Engineer: The target is a HicA family toxin from a type II toxin-antitoxin system of Lactobacillaceae, possibly just one domain of it. The binder is a nanobody.

Target: MIIVEVKAKKVIKLLRDNGFKEVSVNGDHHKFANAEGIVTVVPYSQKGDTIYPGTLNAILKQTGLKNK

Starting nanobody: EVQLVESGGGLVQAGDSLRLSCTASGRTSDILYMAWFRQAPGKEREFVSVINRIFGATDYADSVRGRFSISADSAKNTVYLQMNSLKPEDTAVYYCAVQFLGSNDSNDVLAGSFHWGQGTQVTVSS

Folding the sequences together gives this model.
């Protein structure tokens, strides 16, 4: 099993660099939104927590953050 | 449709270094993972290394950890494998591979489908 580990801090930075802000927190679910109303959830308790590939894929699909 | 072209293979001595390159063309905008696999004669294809091209995060097979280093140049759609301290057991055809965003719902990157290059031969003699 190969898990390419990405820390929540890196995901948060990507979101903030692209106009997303945290708008609510419910448990470990941190909801981010941009000015266009696009939303995603980053699940962490601490910013050093790992965001697993399935969740990363969902975040990238929901936000459209990818290179050409 | 994505096309992958590997280069940089060759014949070297044990202890030498080599750097492999792979350039993706065609459908490249949705590539999430770029990876290297290898296949030695008479063996199954095995994972070597992977990079998440968005976050730069990497992983390695235990057999190459500390000796090989994967990196990417996203502007050129290119992934590199720096292979140091080469051993005869590293002799194989090395394949570049890519995995698209959305093709894998699991936490194991290897569970997803890859698109493959044609491979480049690396031979390490004693």
């Amino acid at each position: 099993m190969i898990i390419v580990e990405v820390k929540a801090k890196k995901v948060i930075k990507l979101l903030r660099d692209n106009g997303f802000k945290e708008v609510s927190v419910n448990g470990d679910h941190h909801k981010f939104a941009n000015a266009e109303g696009i939303v995603t959830v980053v699940p962490y308790s601490q910013k050093g927590d790992t965001i697993y590939p399935g969740t990363l894929n969902a975040i990238l699909k929901q936000t459209g953050l990818k290179n050409k | 449709e994505v096309q992958l072209v590997e280069s940089g293979g060759g014949l070297v001595q044990a202890g030498d270094s080599l750097r492999l390159s792979c350039t993706a063309s065609g459908r490249t905008s949705d590539i999430l993972y770029m990876a290297w696999f290898r296949q030695a004669p008479g063996k199954e294809r095995e994972f070597v290394s992977v990079i998440n091209r968005i976050f730069g995060a990497t992983d390695y097979a235990d057999s190459v950890r500390g000796r090989f280093s994967i990196s990417a140049d996203s502007a050129k759609n290119t992934v590199y494998l720096q292979m140091n301290s080469l051993k005869p057991e590293d002799t194989a055809v090395y394949y570049c591979a890519v995995q698209f965003l959305g093709s894998n719902d699991s936490n194991d990157v290897l569970a997803g489908s890859f698109h493959w290059g044609q491979g480049t031969q690396v031979t390490v003699s004693s």

Where is the site?

Analyst: It spans the target's N-terminal stretch through V6, the helical residues K10, V11, L14 and P53 to K61, and the tail around K66 and N67. Numbering is sequential along each chain, with no antibody scheme. All structures and binding effects here are computed, and none is measured.

Engineer: Take the binder mutations A57->Y in CDR2, with L101->I and S103->D in CDR3. A57 grazes target V4, E5 and V6, L101 packs against N57, L60, K61 and K66, and S103 has no steady partner.

Analyst: This variant comes out ahead in the prediction and becomes the baseline. Y57 lies against target E5, V6 and K10, I101 keeps L60 and K66, and D103 brushes N57. Binder S29 and G102 gain backbone hydrogen bonds, though D30 loses its salt bridge to target K66. The tyrosine plausibly covers surface that alanine cannot reach, but no mutation is isolated.

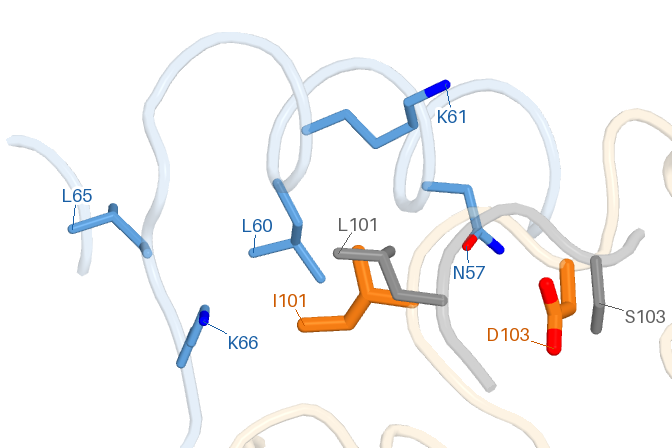
L101->I and S103->D near target N57, L60, K61 and K66, with old side chains gray, new ones orange and target residues blue. Only one of the repeated predictions is pictured each time, with dashes for its possible hydrogen bonds; a bond that most other predictions lack is treated as absent in the text.

Engineer: What about D108->V and V109->F? Both hydrogen-bond to the backbone of target I2. D108 also touches M1, and V109 touches I2, V4 and P53.

Analyst: The pair comes out far behind in the prediction, with no reliable pose. Losing a polar side chain while adding a bulky ring may disrupt the fit along the target's N-terminus.

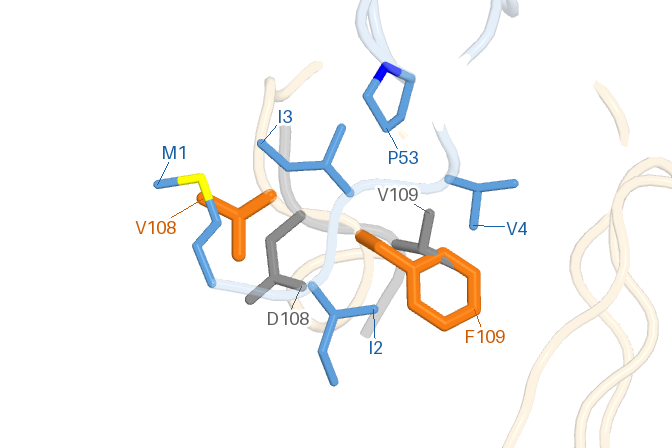
V109->F and D108->V beside target M1, I2, V4 and P53.

Engineer: And F55->L, N104->L and V109->L? F55 sits against target V6, K10, V11, L14 and L56, N104 has a backbone hydrogen bond with N57, and V109 pairs with I2.

Analyst: The prediction puts this variant behind. L55 retains only L14 and L56, L104 trades its bond for contact with P53, and L109 keeps I2 but loses V4 and P53. Leucine may be too small for the hydrophobic patch under F55.

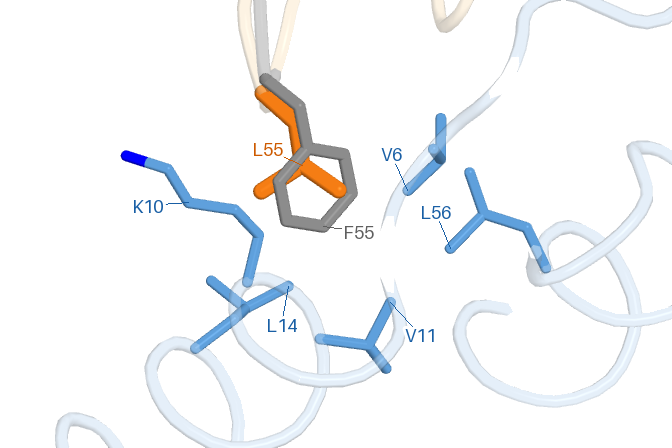
F55->L among target V6, K10, V11, L14 and L56.

Engineer: How do Y57->Q and S106->I fare? Y57 covers target E5, V6 and K10, and S106 bonds backbone to backbone with G54.

Analyst: They come out behind in the prediction. Q57 reaches only V6, and I106 merely skims P53 and G54. Either the lost aromatic surface or the lost bond could be responsible.

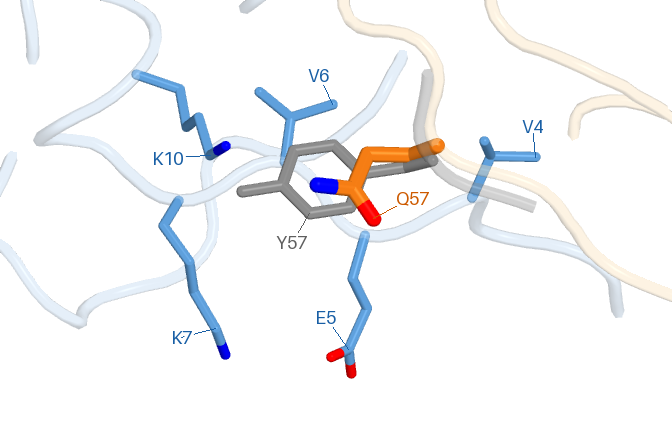
Y57->Q near target E5, V6 and K10.

Engineer: Consider S29->F in CDR1 with F55->W. S29 shares a backbone bond with target N67, and F55 occupies the patch around L14.

Analyst: This one lands behind in the prediction. W55 keeps the same partners, while F29 rests on K66 without the N67 bond. The larger ring finds nothing new, and the cost may lie in CDR1.

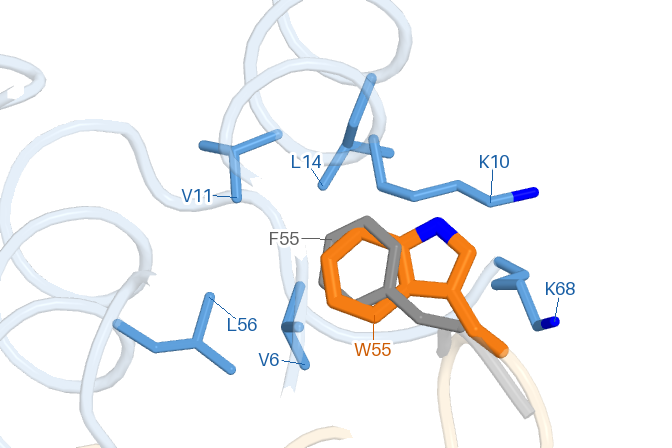
F55->W among target V6, K10, V11, L14 and L56.

Engineer: What does N107->I do alone? N107 leans on target Y52.

Analyst: It comes out behind in the prediction. I107 keeps Y52 and adds M1, but binder N104 loses its bond to target N57. A branched hydrophobic side chain may unsettle this part of CDR3.

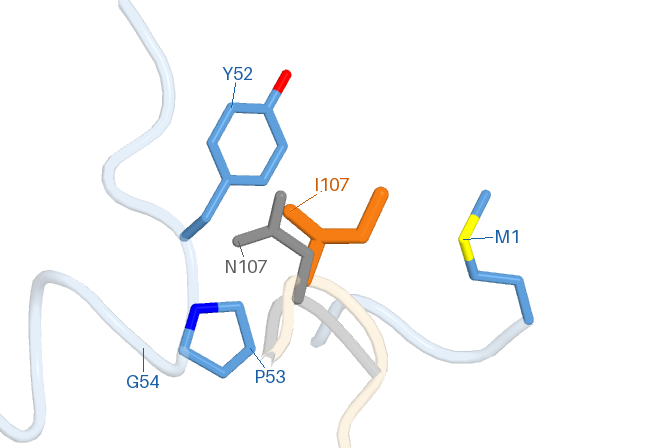
N107->I near target M1, Y52, P53 and G54.

Engineer: And N52->L alone? This CDR2 asparagine only grazes target V4, V6 and L56.

Analyst: The prediction has it ahead, so it joins the baseline. L52 packs against V4 and L56, and binder I31 and I54 gain backbone bonds with target N67. Leucine probably suits these nonpolar neighbours, which offer an amide no side-chain hydrogen bonds.

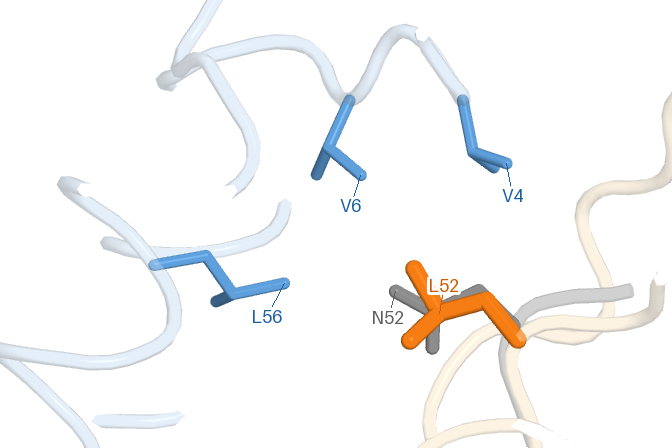
N52->L beside target V4, V6 and L56.

Engineer: Take R53->W, N104->T and D108->N. R53 rests on target N67, N104 bonds with N57, and D108 touches M1 and bonds to the I2 backbone.

Analyst: Together they come out behind in the prediction. W53 and T104 preserve their contacts, but N108 keeps only M1, and binder I54 loses its N67 bond. Those missing bonds may account for it.

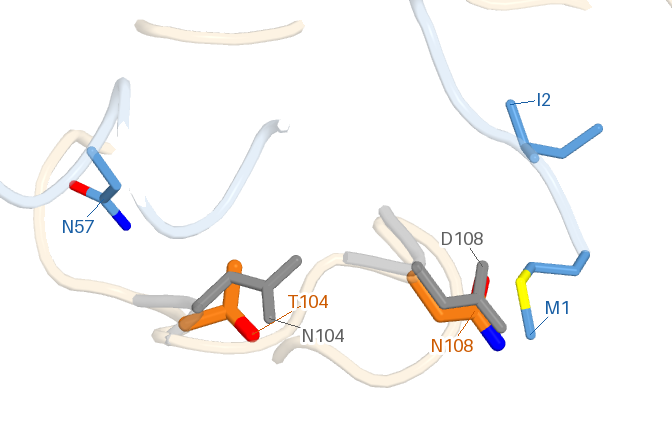
D108->N and N104->T with target M1, I2 and N57.

Engineer: What about R53->F, F100->V and N104->K? R53 contacts target N67, F100 brushes N57, and N104 bonds with N57.

Analyst: The variant falls behind in the prediction. F53 and V100 keep similar contacts, while K104 finds no steady partner. Binder D103 and D105 pick up bonds to target N57, but I54 loses its N67 bond and F55 loses V11, so weaker CDR2 contact is a possible cause.

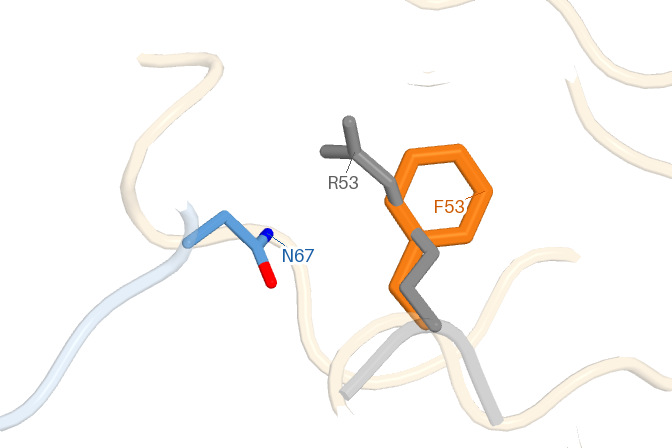
R53->F beside target N67.

Engineer: Then D103->Q, D108->M and V109->L? D103 skims target N57, while D108 and V109 bond to the I2 backbone.

Analyst: These come out far behind in the prediction. Q103 still skims N57, M108 only brushes I3 and P53, and L109 touches I2 and P53. Both I2 bonds disappear, as does the link from binder S29 to target N67. Hydrophobic contact apparently fails to replace them.

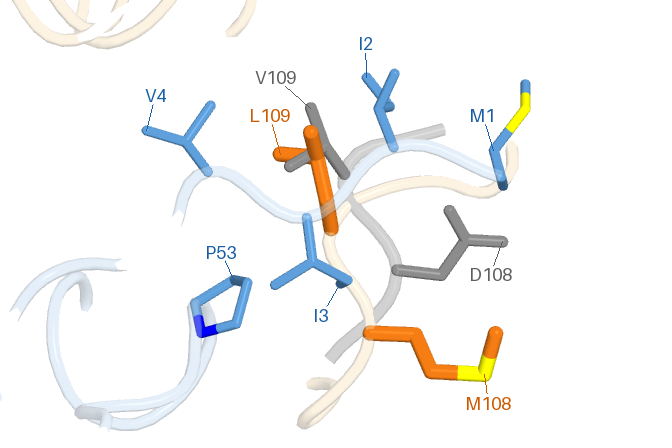
V109->L and D108->M near target M1, I2, I3 and P53.

Engineer: How about L52->M, D108->S and V109->I? L52 covers target V4 and L56, and the other two hold I2.

Analyst: The prediction places this far behind. M52 adds V6, and I109 keeps the backbone pairing and touches V4, but S108 hardly reaches M1 or I2. Losing the aspartate's bond is a plausible cause, though the contacts don't explain so large a drop.

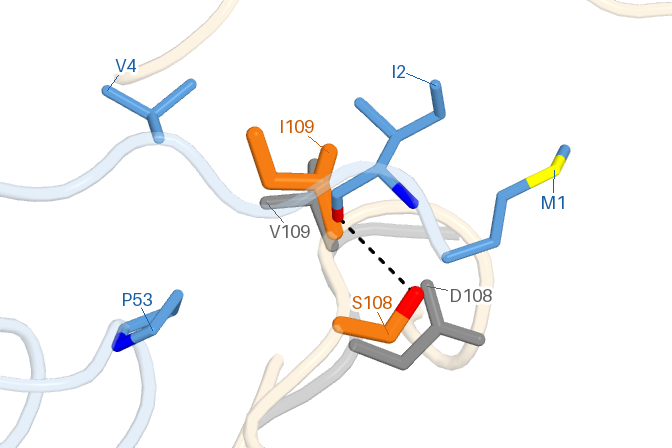
V109->I and D108->S near target M1, I2 and V4.

Engineer: Take I54->F, N104->Y and S106->Y. I54 touches target L14 and has a backbone bond with N67, while N104 and S106 bond with N57 and G54.

Analyst: This comes out far behind in the prediction, and no dependable pose emerges. Aromatic rings may crowd places where the backbone approaches the target closely.

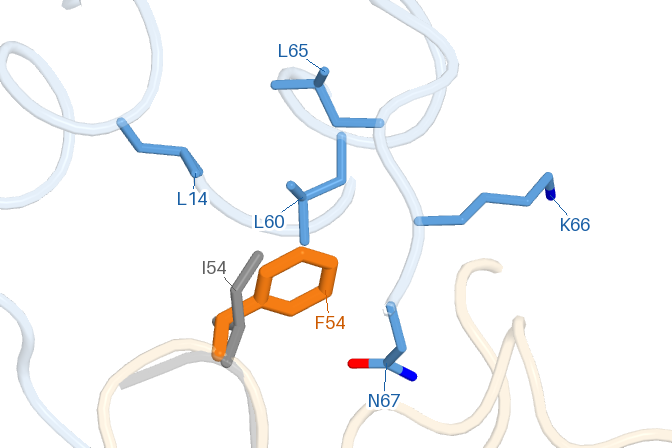
I54->F near target L14, L60, K66 and N67.

Engineer: And S29->P with G102->A? These make backbone bonds with target N67 and N57, respectively.

Analyst: Far behind in the prediction, without a trustworthy pose. Proline lacks a backbone NH, and alanine disfavors some turns open to glycine, so either could distort its loop.

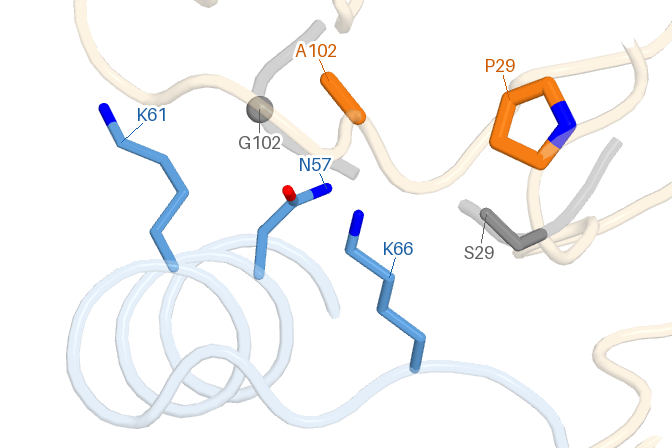
S29->P and G102->A laid onto the earlier design's pose, with target N57, K61 and K66.

Engineer: What of D30->L and F100->G? D30 lies against target K66, and F100 just brushes N57.

Analyst: They come out far behind in the prediction, and the pose is uncertain. Leucine removes a negative charge beside a lysine, and glycine may leave CDR3 unsupported, but no contacts are available to confirm either idea.

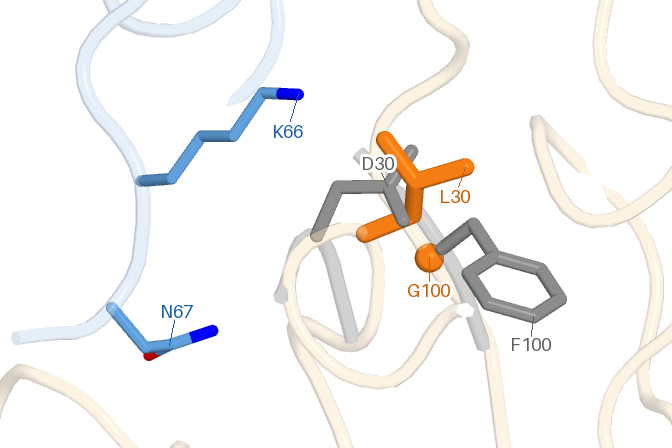
D30->L and F100->G laid onto the earlier design's pose, with target K66 and N67.

Engineer: Consider D105->Q, S106->Y and V109->T. D105 grazes target G54, S106 pairs with its backbone, and V109 pairs with I2.

Analyst: The prediction leaves this variant behind. Q105 brushes G54 and K61, Y106 only skims G54, and T109 shifts to M1. Both backbone pairings vanish, suggesting that CDR3 sits less snugly.

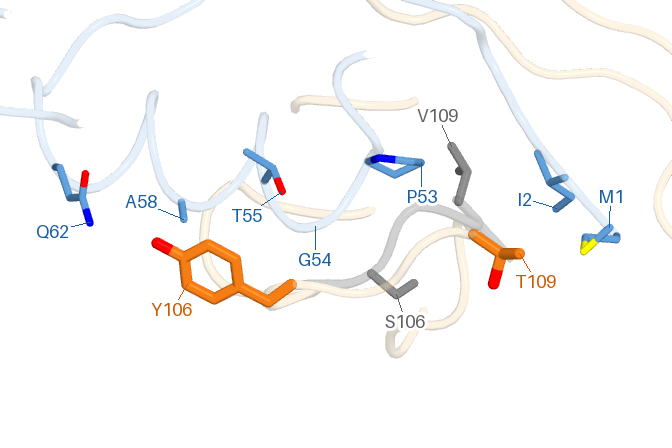
V109->T and S106->Y near target M1, I2, P53 and G54, with the old binder laid onto the new pose.

Engineer: What does L110->F do alone? L110 packs against target I2.

Analyst: It comes out behind in the prediction. F110 adds M1, but binder D108 and V109 lose their bonds to target I2. The ring probably pushes the neighbouring backbone out of position.

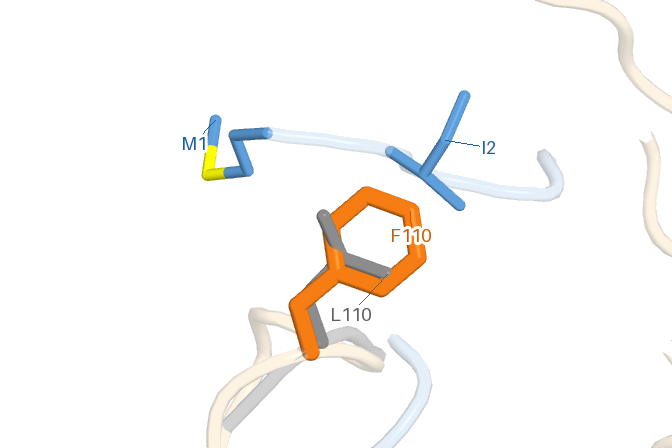
L110->F beside target M1 and I2.

Engineer: And I54->H with L110->V? I54 contacts target L14 and N67, and L110 contacts I2.

Analyst: In the prediction, the pair ends up far behind. V110 still touches I2, and H54 bonds to N67 but leaves L14, while binder Y57 loses target K10. A polar ring may suit that hydrophobic spot poorly, though neither mutation is isolated.

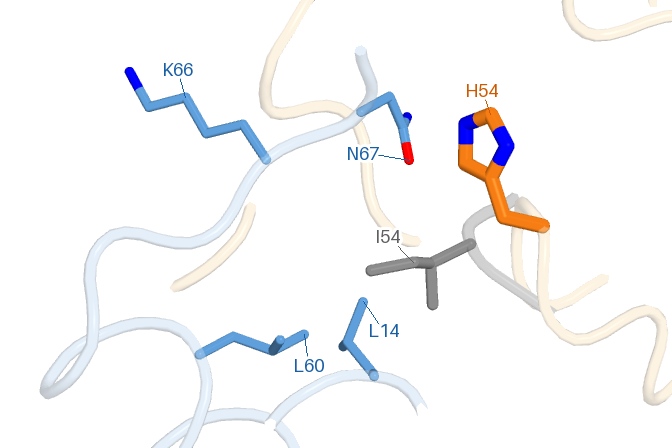
I54->H near target L14, L60, K66 and N67.

Engineer: How about S29->Q and S113->F? S29 has backbone bonds with target N67, and S113 in CDR3 has no steady target contact.

Analyst: This variant comes out ahead in the prediction and becomes the baseline. Q29 keeps a backbone bond with N67, while F113 stays off the target. Binder D59 moves from target I2 to bond with the V4 backbone, and N107 gains P53 and a bond to G54. The effect may be indirect, and the contacts don't reveal which mutation matters.

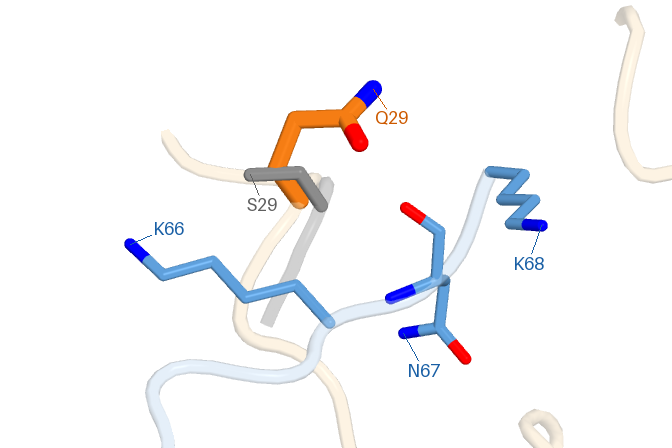
S29->Q near target K66, N67 and K68.

Engineer: Which design is best overall?

Analyst: That one, carrying S29->Q, N52->L, A57->Y, L101->I, S103->D and S113->F. It comes out far ahead of the start in the prediction, with a confidently modelled interface.

Final nanobody: EVQLVESGGGLVQAGDSLRLSCTASGRTQDILYMAWFRQAPGKEREFVSVILRIFGYTDYADSVRGRFSISADSAKNTVYLQMNSLKPEDTAVYYCAVQFIGDNDSNDVLAGFFHWGQGTQVTVSS

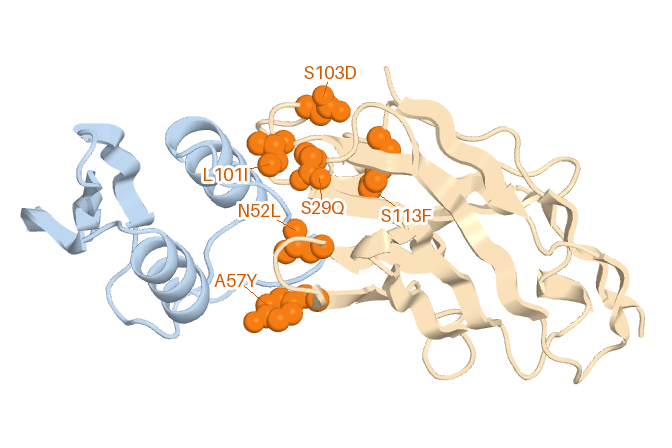
The whole final complex, with the target pale blue, the binder pale orange and side chains that differ from the start as orange spheres.

Engineer: So what does this target want from a binder?

Analyst: The predictions favor a hydrophobic CDR2, with L52, I54, F55 and Y57 covering target V4, V6, K10, L14, L56 and L60. Binder I101 adds packing against L60 and K61. Around that, they favor backbone bonds from binder positions 29, 31 and 54 to target N67, acidic D30 beside K66, and small or polar G102, N104, S106 and N107 along target G54 and N57.

They also favor keeping binder D108, V109 and L110, since every variant altering them falls behind, although the final model no longer shows their bonds to target I2. They disfavor replacing the polar CDR3 residues with bulky or greasy ones, and gaining side-chain contact at the expense of backbone hydrogen bonds. Most mutations come in groups, so the clearest single-position preferences are leucine over asparagine at 52, asparagine over isoleucine at 107, and leucine over phenylalanine at 110.